# An antibody Fv against proteasome assembly chaperone 3

The surface that this antibody Fv covers on proteasome assembly chaperone 3, from Nitrososphaerota, has two characters. One part is helical and rich in nonpolar side chains. The other, built from loops and strands, is mostly polar or charged.

Target sequence: MSSSDHRTIAVETENRKFDVKILKYENAFFISISEGPSRLGGMIISIGSGPSPSSSEIIPTRQDSLFLKLISQKMASEIRGLCIVSLSVQHELGAGPSKVLIEKITEAIRS

Starting design: VH: QVQLVQSGAEVKKPGASVKVSCKASGYTFKRYDMHWVRQAPGQGLEWMGEINAYYGTTNYNEKFKSRVTMTRDTSTSTVYMELSSLRSEDTAVYYCARGFGFGALALWGQGTTVTVSS VL: DIQMTQSPSSLSASVGDRVTITCRASQGDYLFSAWYQQKPGKAPKLLIYSGSMLQTGVPSRFSGSGSGTDFTFTISSLQPEDIATYYCQQSSSLPYTFGQGTKLEIK

Structure prediction before any mutation:
């Protein structure tokens, strides 16, 4: 298994710890973000290969839906394909952790 | 009903303390930050701080950090804000507000008027 | 602290007019911004979040836009019930800060 196809990064901010797992396919990313137990949670898929990005909720959630939409669309556009993002957290991300997670995942994808 | 209900108005003397409560209902209390914002008469809005309802951790505006304490009781879905060493300029309406998304304040309590006079 | 310069501080307009209120943040990103309406004796009400997202139940005549540190709030066709004070807010960094407000009146 190539390390370029599978990455795990840890993000710590505001005394919270997030485990991020990134699976890369030729045409897609699957990104899971969990706090505490390794679980799947709210989930969205975005398509970035057309003239404008589109998204569909796989597992709807009221909290952090904008975060899920923004990061999945951003990453789908980077690969010009698909991106699935799952988020399982004990508490809404909030402004600080959302900003840090977007930055760290973007950095990881581009490296 | 999704709502935040605050404790009643308070009249205090300089040097005293006040503790305002904010009871949440109609949503999962532990999943959202609770913020406190005050508004002096005829003035704008001033953010005082926030508490993470799950972890109990806090972030305070440095202006109030030495005088403010925020706590929560998950069994009653209630947040408390205590402000000590009160001065006349602390006369204001104090609001609790639930955080949302990228730091917007989507749900507000009715406000608690605190009057500090000698 | 991020300073929020909101203008104008007061505004008088007629029903049906397009109204524009601006905020300039000393730093930060417009995606971490919100707009509130406050009527006398009432708590603020969220209208716009994350720069341009309309809160549930808010009429579509309200909109937000911007780039970088420049935030714009627009009422496309002013209605009598829009008499209020409007505040911008940033959440790019702690402490959260608000503009000083814009008092909107109907001629």
């Amino acid at each position: 298994m190539s390390s370029s196809d599978h990455r795990t990064i840890a993000v710590e901010t505001e005394n919270r710890k997030f485990d991020v797992k990134i699976l890369k396919y030729e045409n897609a990313f699957f990104i899971s973000i969990s706090e505490g137990p390794s679980r799947l949670g709210g989930m969205i898929i975005s398509i970035g290969s057309g003239p404008s990005p589109s998204s569909s909720e796989i597992i709807p959630t009221r909290q952090d839906s904008l975060f899920l939409k923004l990061i999945s669309q951003k990453m789908a556009s980077e690969i010009r394909g698909l991106c699935i993002v799952s988020l399982s957290v004990q508490h809404e991300l909030g402004a600080g952790p959302s900003k840090v997670l977007i930055e760290k995942i973007t950095e990881a994808i581009r490296s | 009903q999704v709502q935040l209900v605050q404790s009643g108005a308070e009249v205090k003397k300089p040097g005293a303390s006040v503790k305002v409560s904010c009871k949440a209902s109609g949503y999962t209390f532990k999943r959202y930050d609770m913020h406190w914002v005050r508004q002096a008469p005829g003035q704008g809005l001033e953010w005082m701080g926030e508490i993470n309802a799950y972890y109990g951790t806090t972030n305070y505006n440095e202006k109030f950090k030495s005088r403010v304490t925020m706590t929560r009781d998950t069994s009653t879905s209630t947040v408390y804000m205590e402000l000590s060493s009160l001065r006349s300029e602390d006369t204001a309406v104090y609001y609790c507000a639930r955080g949302f998304g990228f730091g917007a304040l989507a749900l507000w309590g009715q406000g608690t008027t605190v009057t500090v006079s000698s | 602290d991020i300073q929020m310069t909101q203008s104008p501080s007061s505004l008088s307009a007629s029903v049906g007019d397009r109204v524009t209120i601006t905020c300039r943040a000393s730093q930060g990103d417009y995606l971490f911004s919100a707009w509130y309406q406050q009527k006398p004796g009432k708590a603020p009400k969220l209208l716009i979040y994350s720069g341009s997202m309309l809160q549930t139940g808010v009429p579509s005549r309200f909109s937000g836009s911007g780039s970088g540190t420049d935030f714009t709030f627009t009422i496309s066709s002013l209605q009598p019930e829009d008499i209020a004070t409007y505040y911008c807010q940033q959440s790019s960094s702690l402490p959260y800060t608000f503009g000083q407000g814009t008092k909107l009146e109907i001629k």

The structures and binding outcomes here are all computer predictions, with nothing measured. Binder residues carry H: for the heavy chain or L: for the light chain, and target residues have no prefix. Numbering runs sequentially along each chain.

At the start, CDR-H1 and CDR-H2 gather around the target loop holding Q90, H91 and E92, while H:F102 and L:F32 meet the helices. Each variant is made from, and compared with, the best design so far, called the reference.

## 1. Position L:92

In CDR-L3, L:S92 only grazes K99. Is S to Y at position L:92 likely to make the binder stickier toward the target?

Prediction: Yes, likely stickier. The tyrosine rests against K99 and adds a backbone hydrogen bond to it. A broad ring probably covers the long hydrocarbon stem of lysine better than serine can. This variant becomes the reference.

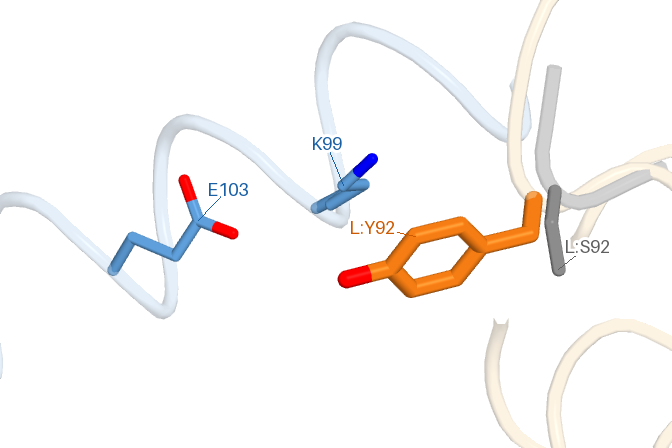
S to Y at position L:92 beside K99 and E103, with the old side chain gray, the new one orange and target residues blue. In every panel, a dashed line is a polar contact in that particular model; the description keeps to bonds found in a majority of the models.

## 2. Position H:101

In CDR-H3, H:G101 makes a backbone hydrogen bond to E92. What is the expected effect of G to I at position H:101?

Prediction: It is expected to diminish binding greatly, and the reference stands. No reliable bound arrangement emerges. The loop may need glycine's small size or its backbone freedom, and branched isoleucine offers neither.

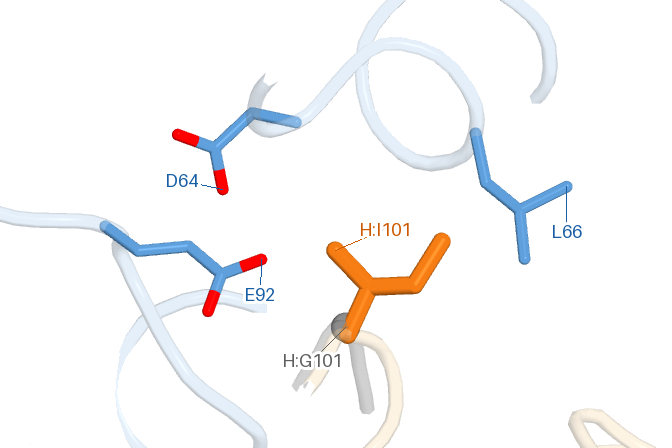
G to I at position H:101, overlaid on the reference pose, with D64, L66 and E92.

## 3. Position H:102

The ring of H:F102, in CDR-H3, lies against L66, F67, L70 and S98. Does the variant with F to Y at position H:102 bind more tightly than the reference?

Prediction: No, modelled binding is far weaker, and phenylalanine stays. The variant cannot be placed on the target with confidence. Tyrosine adds only a hydroxyl, which suggests that this largely nonpolar patch lacks room or a partner for it.

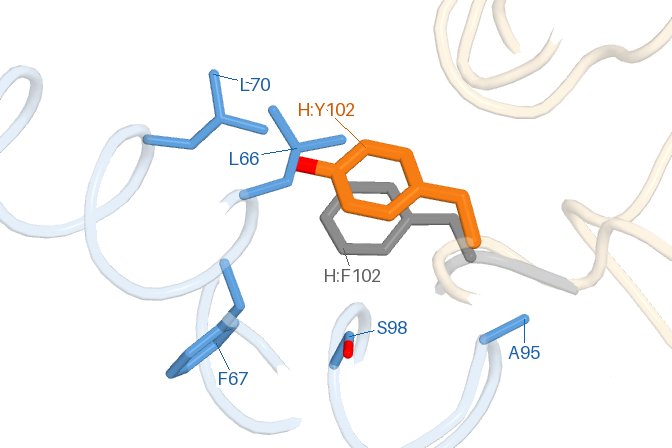
F to Y at position H:102, overlaid on the reference pose, with L66, F67, L70, A95 and S98.

## 4. Position H:102

Consider F to L at position H:102, replacing the same ring on L66, F67, L70 and S98. Does it raise, lower or preserve binding?

Prediction: It lowers computed binding sharply, so the reference is unchanged. The bound arrangement is again uncertain. Leucine is nonpolar too, so the patch seems to need the reach or flat face of the ring as well.

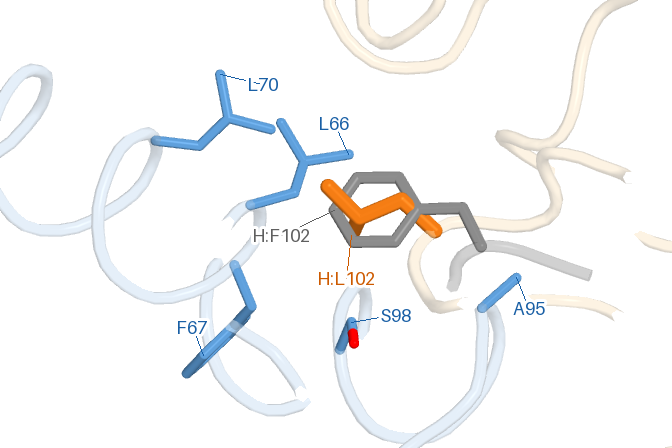
F to L at position H:102, with L66, F67, L70, A95 and S98.

## 5. Position H:32

In CDR-H1, H:Y32 leans on Q63 and E92. Does Y to R at position H:32 make this a weaker binder?

Prediction: Yes, it is predicted to be weaker, and tyrosine stays. Arginine contacts E92, forms a salt bridge with it and makes a backbone hydrogen bond to H91, but gives up Q63. Elsewhere, H:Y55 loses its packing against E35, and H:G101 its bond to E92. The charge pair apparently cannot repay these losses.

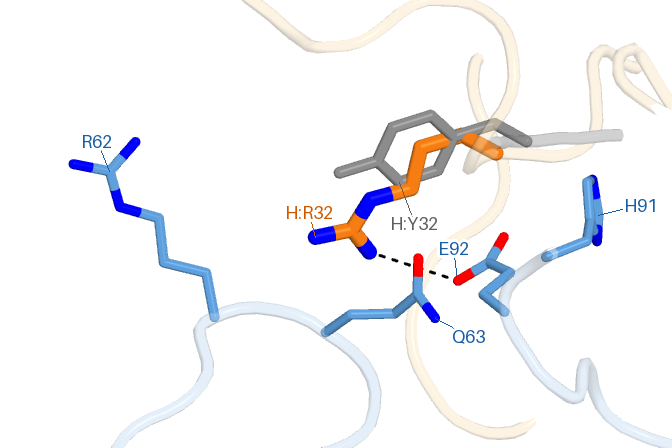
Y to R at position H:32, with R62, Q63, H91 and E92.

## 6. Position L:53

In CDR-L2, L:M53 has no consistent contact with the target. With M to Y at position L:53, does the variant bind less or more avidly than the reference?

Prediction: More avidly, as modelled. The tyrosine settles against L66, and its stiffer side chain probably covers that leucine more steadily than flexible methionine does. The reference now carries L:Y53 along with L:Y92.

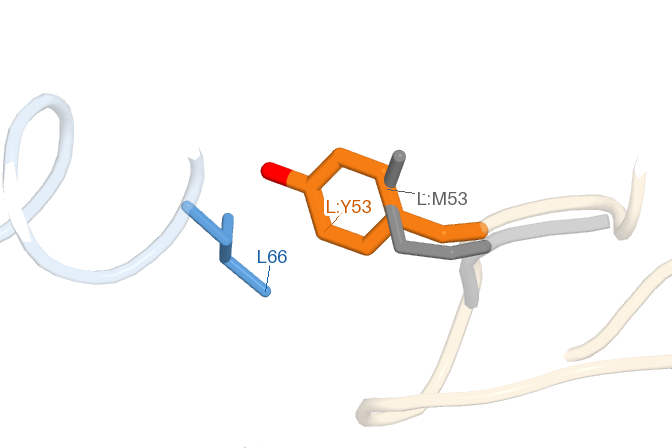
M to Y at position L:53, with L66.

## 7. Position H:30

In CDR-H1, H:K30 just brushes H91. Is K to T at position H:30 likely to make the binder stickier?

Prediction: No, binding is likely about unchanged, and the substitution is not kept. Threonine makes only glancing contact with Q90 and H91, while H:F102 loses its packing against L66. Position H:30 seems too peripheral for either side chain to contribute much.

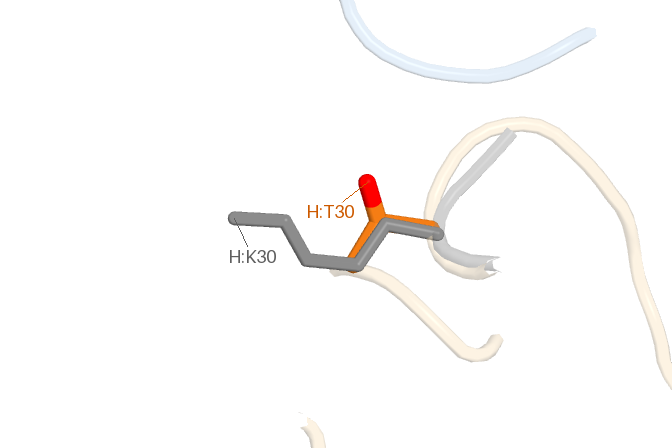
K to T at position H:30, with no target residue near enough to draw.

## 8. Position H:52

In CDR-H2, H:N52 sits against H91. What effect is expected from N to S at position H:52?

Prediction: It is expected to have essentially no effect, so asparagine stays. Serine hydrogen-bonds to H91. H:D33 trades its backbone bond to H91 for one to E92, against which it also packs. H:Y55 gains contact with Q90, and H:R31 loses a hydrogen bond to Q63. The gains and losses plausibly cancel.

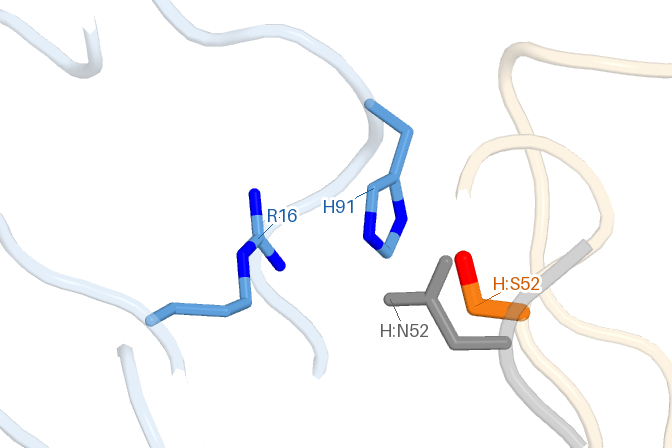
N to S at position H:52, with R16 and H91.

## 9. Position H:99

In CDR-H3, H:G99 scarcely reaches E92. Does G to R at position H:99 give tighter binding than the reference?

Prediction: No, predicted binding is far weaker, and glycine stays. Arginine could in principle pair with E92, but there is no dependable model of this complex. Its bulk may crowd the interface or distort CDR-H3.

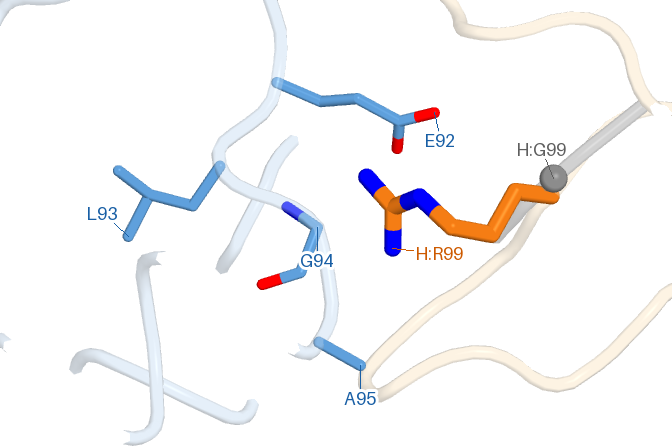
G to R at position H:99, with E92, L93, G94 and A95.

## 10. Position H:101

Consider G to Y at position H:101, where the glycine has a backbone hydrogen bond to E92. Does it raise, lower or preserve binding?

Prediction: It lowers expected binding greatly and leaves the binder's placement uncertain. The reference holds. An aromatic side chain fares as poorly as a branched one, supporting the inference that this spot needs a small or flexible residue.

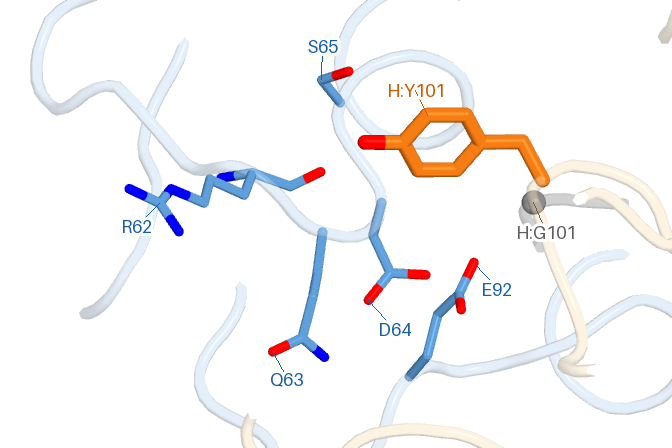
G to Y at position H:101, overlaid on the reference pose, with R62, Q63, D64, S65 and E92.

## 11. Position H:103

In CDR-H3, H:G103 makes faint contact with A95. Does G to L at position H:103 weaken the binder?

Prediction: Yes, computed binding is much weaker, and the substitution is dropped. No trustworthy structure shows why. Leucine may obstruct the approach to the helix or unsettle the neighbouring H:F102.

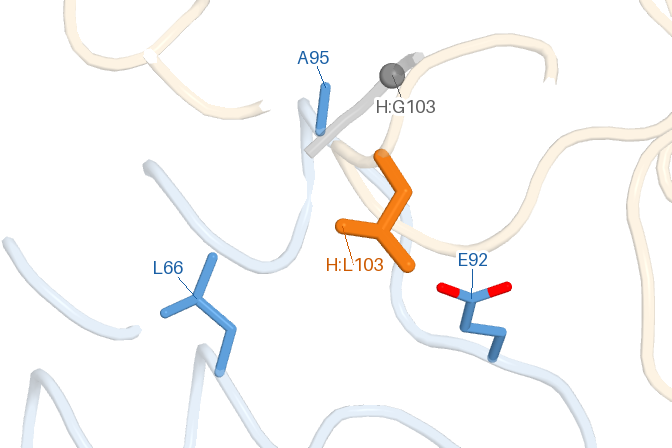
G to L at position H:103, overlaid on the reference pose, with L66, E92 and A95.

## 12. Position H:32

In the reference, H:Y32 lies against Q63 and E92 and has a backbone hydrogen bond to H91. With Y to N at position H:32, does the variant bind less or more avidly?

Prediction: Less avidly, as modelled, so tyrosine remains. Asparagine keeps the bond to H91 and hydrogen-bonds to E92, and L:Y49 gains contact with L66. However, neither H:N32 nor H:R31 packs against Q63. Both arginine and asparagine offer E92 a polar partner yet fall short, suggesting that the ring's packing matters more.

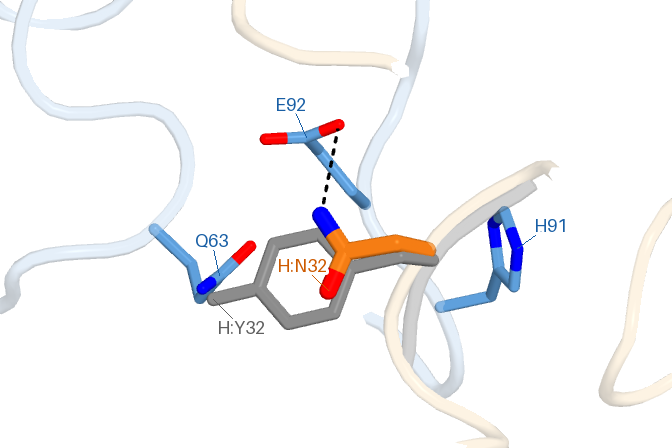
Y to N at position H:32, with Q63, H91 and E92.

## 13. Position H:102

H:F102 nestles among L66, F67, L70 and S98. Is F to H at position H:102 likely to make the binder stickier?

Prediction: No, likely far less sticky, and the reference stands. Histidine only skims those residues and A95. L:Y49 and L:S50 pick up contact with L66, while L:L31 loses L70. Taken with tyrosine and leucine, this smaller, more polar ring points to a need for a side chain that is both aromatic and nonpolar.

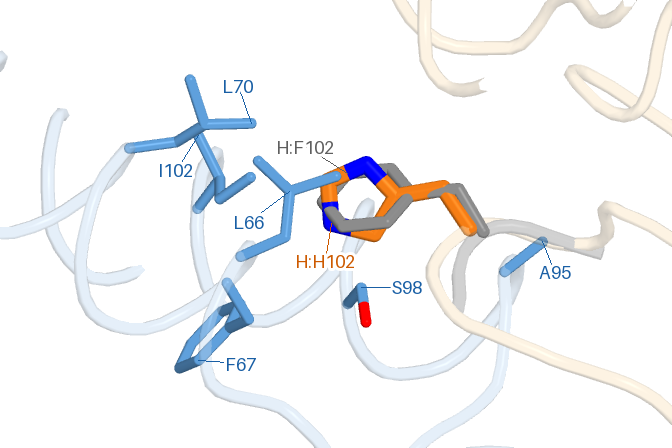
F to H at position H:102, with L66, F67, L70, A95, S98 and I102.

## 14. Position H:53

In CDR-H2, H:A53 has only marginal contact with H91. What is the expected effect of A to T at position H:53?

Prediction: It is expected to enhance binding, and H:T53 joins the reference. Both the threonine and H:N52 now hydrogen-bond to H91. H:D33 gains a backbone bond to E92, and H:R31 exchanges its bond to Q63 for one to the backbone of V89. A small hydroxyl-bearing side chain probably helps complete the polar network around this loop.

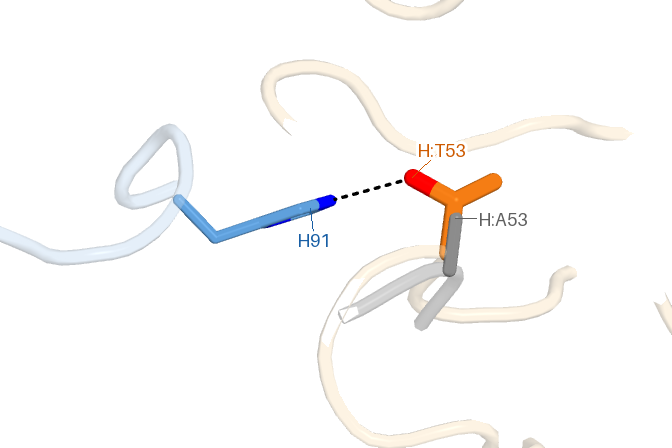
A to T at position H:53, with H91.

## 15. Position L:50

In CDR-L2, L:S50 lightly touches L66. Does S to I at position L:50 give tighter binding than the reference?

Prediction: No, predicted binding is weaker, and serine stays. Isoleucine does pack against L66 and L70, but L:L31 loses its contact with L70 and H:N52 its hydrogen bond to H91. The added bulk may displace useful neighbours, though the contacts alone do not settle the cause.

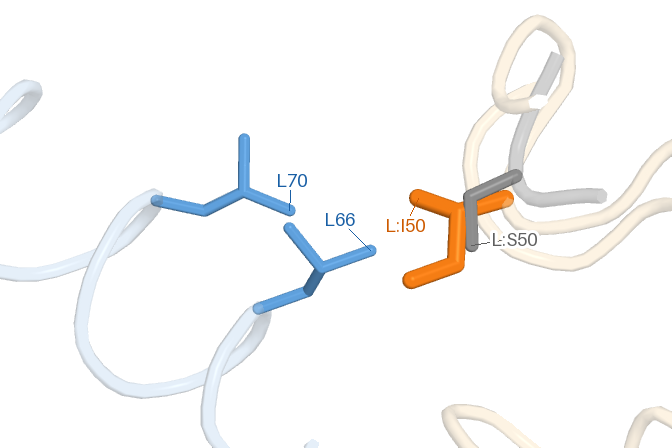
S to I at position L:50, with L66 and L70.

## 16. Position L:49

Consider Y to L at position L:49, a framework site whose ring rests on L66. Does it raise, lower or preserve binding?

Prediction: It roughly preserves computed binding, and the reference keeps tyrosine. Leucine also rests on L66, while L:Y53 gains contact with L70 and H:N52 loses its hydrogen bond to H91. Either side chain seems to supply enough nonpolar surface here.

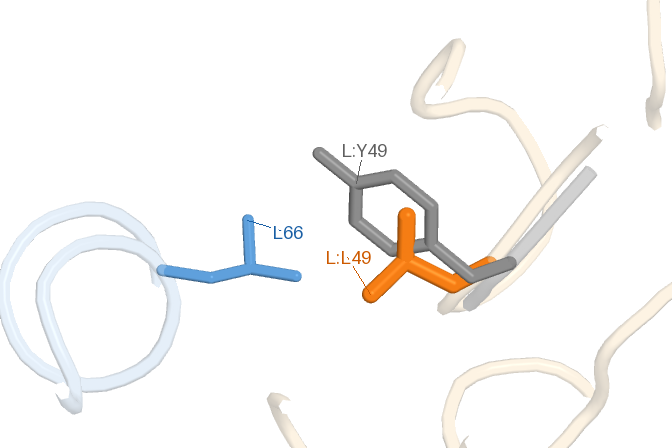
Y to L at position L:49, with L66.

## The resulting design

The best design overall is variant 14, which combines S to Y at position L:92, M to Y at position L:53 and A to T at position H:53. It is predicted to bind far better than the starting design, and its interface is modelled with confidence.

Final design: VH: QVQLVQSGAEVKKPGASVKVSCKASGYTFKRYDMHWVRQAPGQGLEWMGEINTYYGTTNYNEKFKSRVTMTRDTSTSTVYMELSSLRSEDTAVYYCARGFGFGALALWGQGTTVTVSS VL: DIQMTQSPSSLSASVGDRVTITCRASQGDYLFSAWYQQKPGKAPKLLIYSGSYLQTGVPSRFSGSGSGTDFTFTISSLQPEDIATYYCQQSYSLPYTFGQGTKLEIK

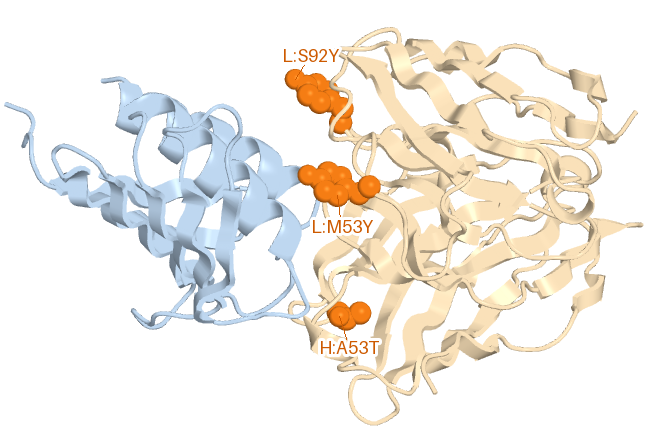
The whole final complex, with the target pale blue, the binder pale orange and the side chains that differ from the start as orange spheres.

## What this target wants from a binder

On the helices, the predictions favor phenylalanine at H:102, which in the final design lies against F67, L70, S98 and I102. They also favor aromatic side chains at two spots otherwise making little contact: L:Y53 on L66 and L:Y92 on K99. L:L31 covers L70, and L:F32 covers A95 and K99. Position L:49 accepts tyrosine or leucine against L66.

Around Q90, H91 and E92, the predictions favor hydrogen bonds supported by ring packing. H:R31, H:D33 and H:Y54 engage this loop, together with tyrosine at H:32, threonine at H:53 and a small polar residue at H:52. Nearby, H:Y55 reaches R16 and E35 on the strands.

The predictions most strongly disfavor bulky replacements for the glycines at H:99, H:101 and H:103, and tyrosine, leucine or histidine at H:102. They also argue against trading the H:Y32 ring for a polar contact with E92, or enlarging L:S50 to isoleucine. A new contact appears to help only when it largely spares the packing already in place.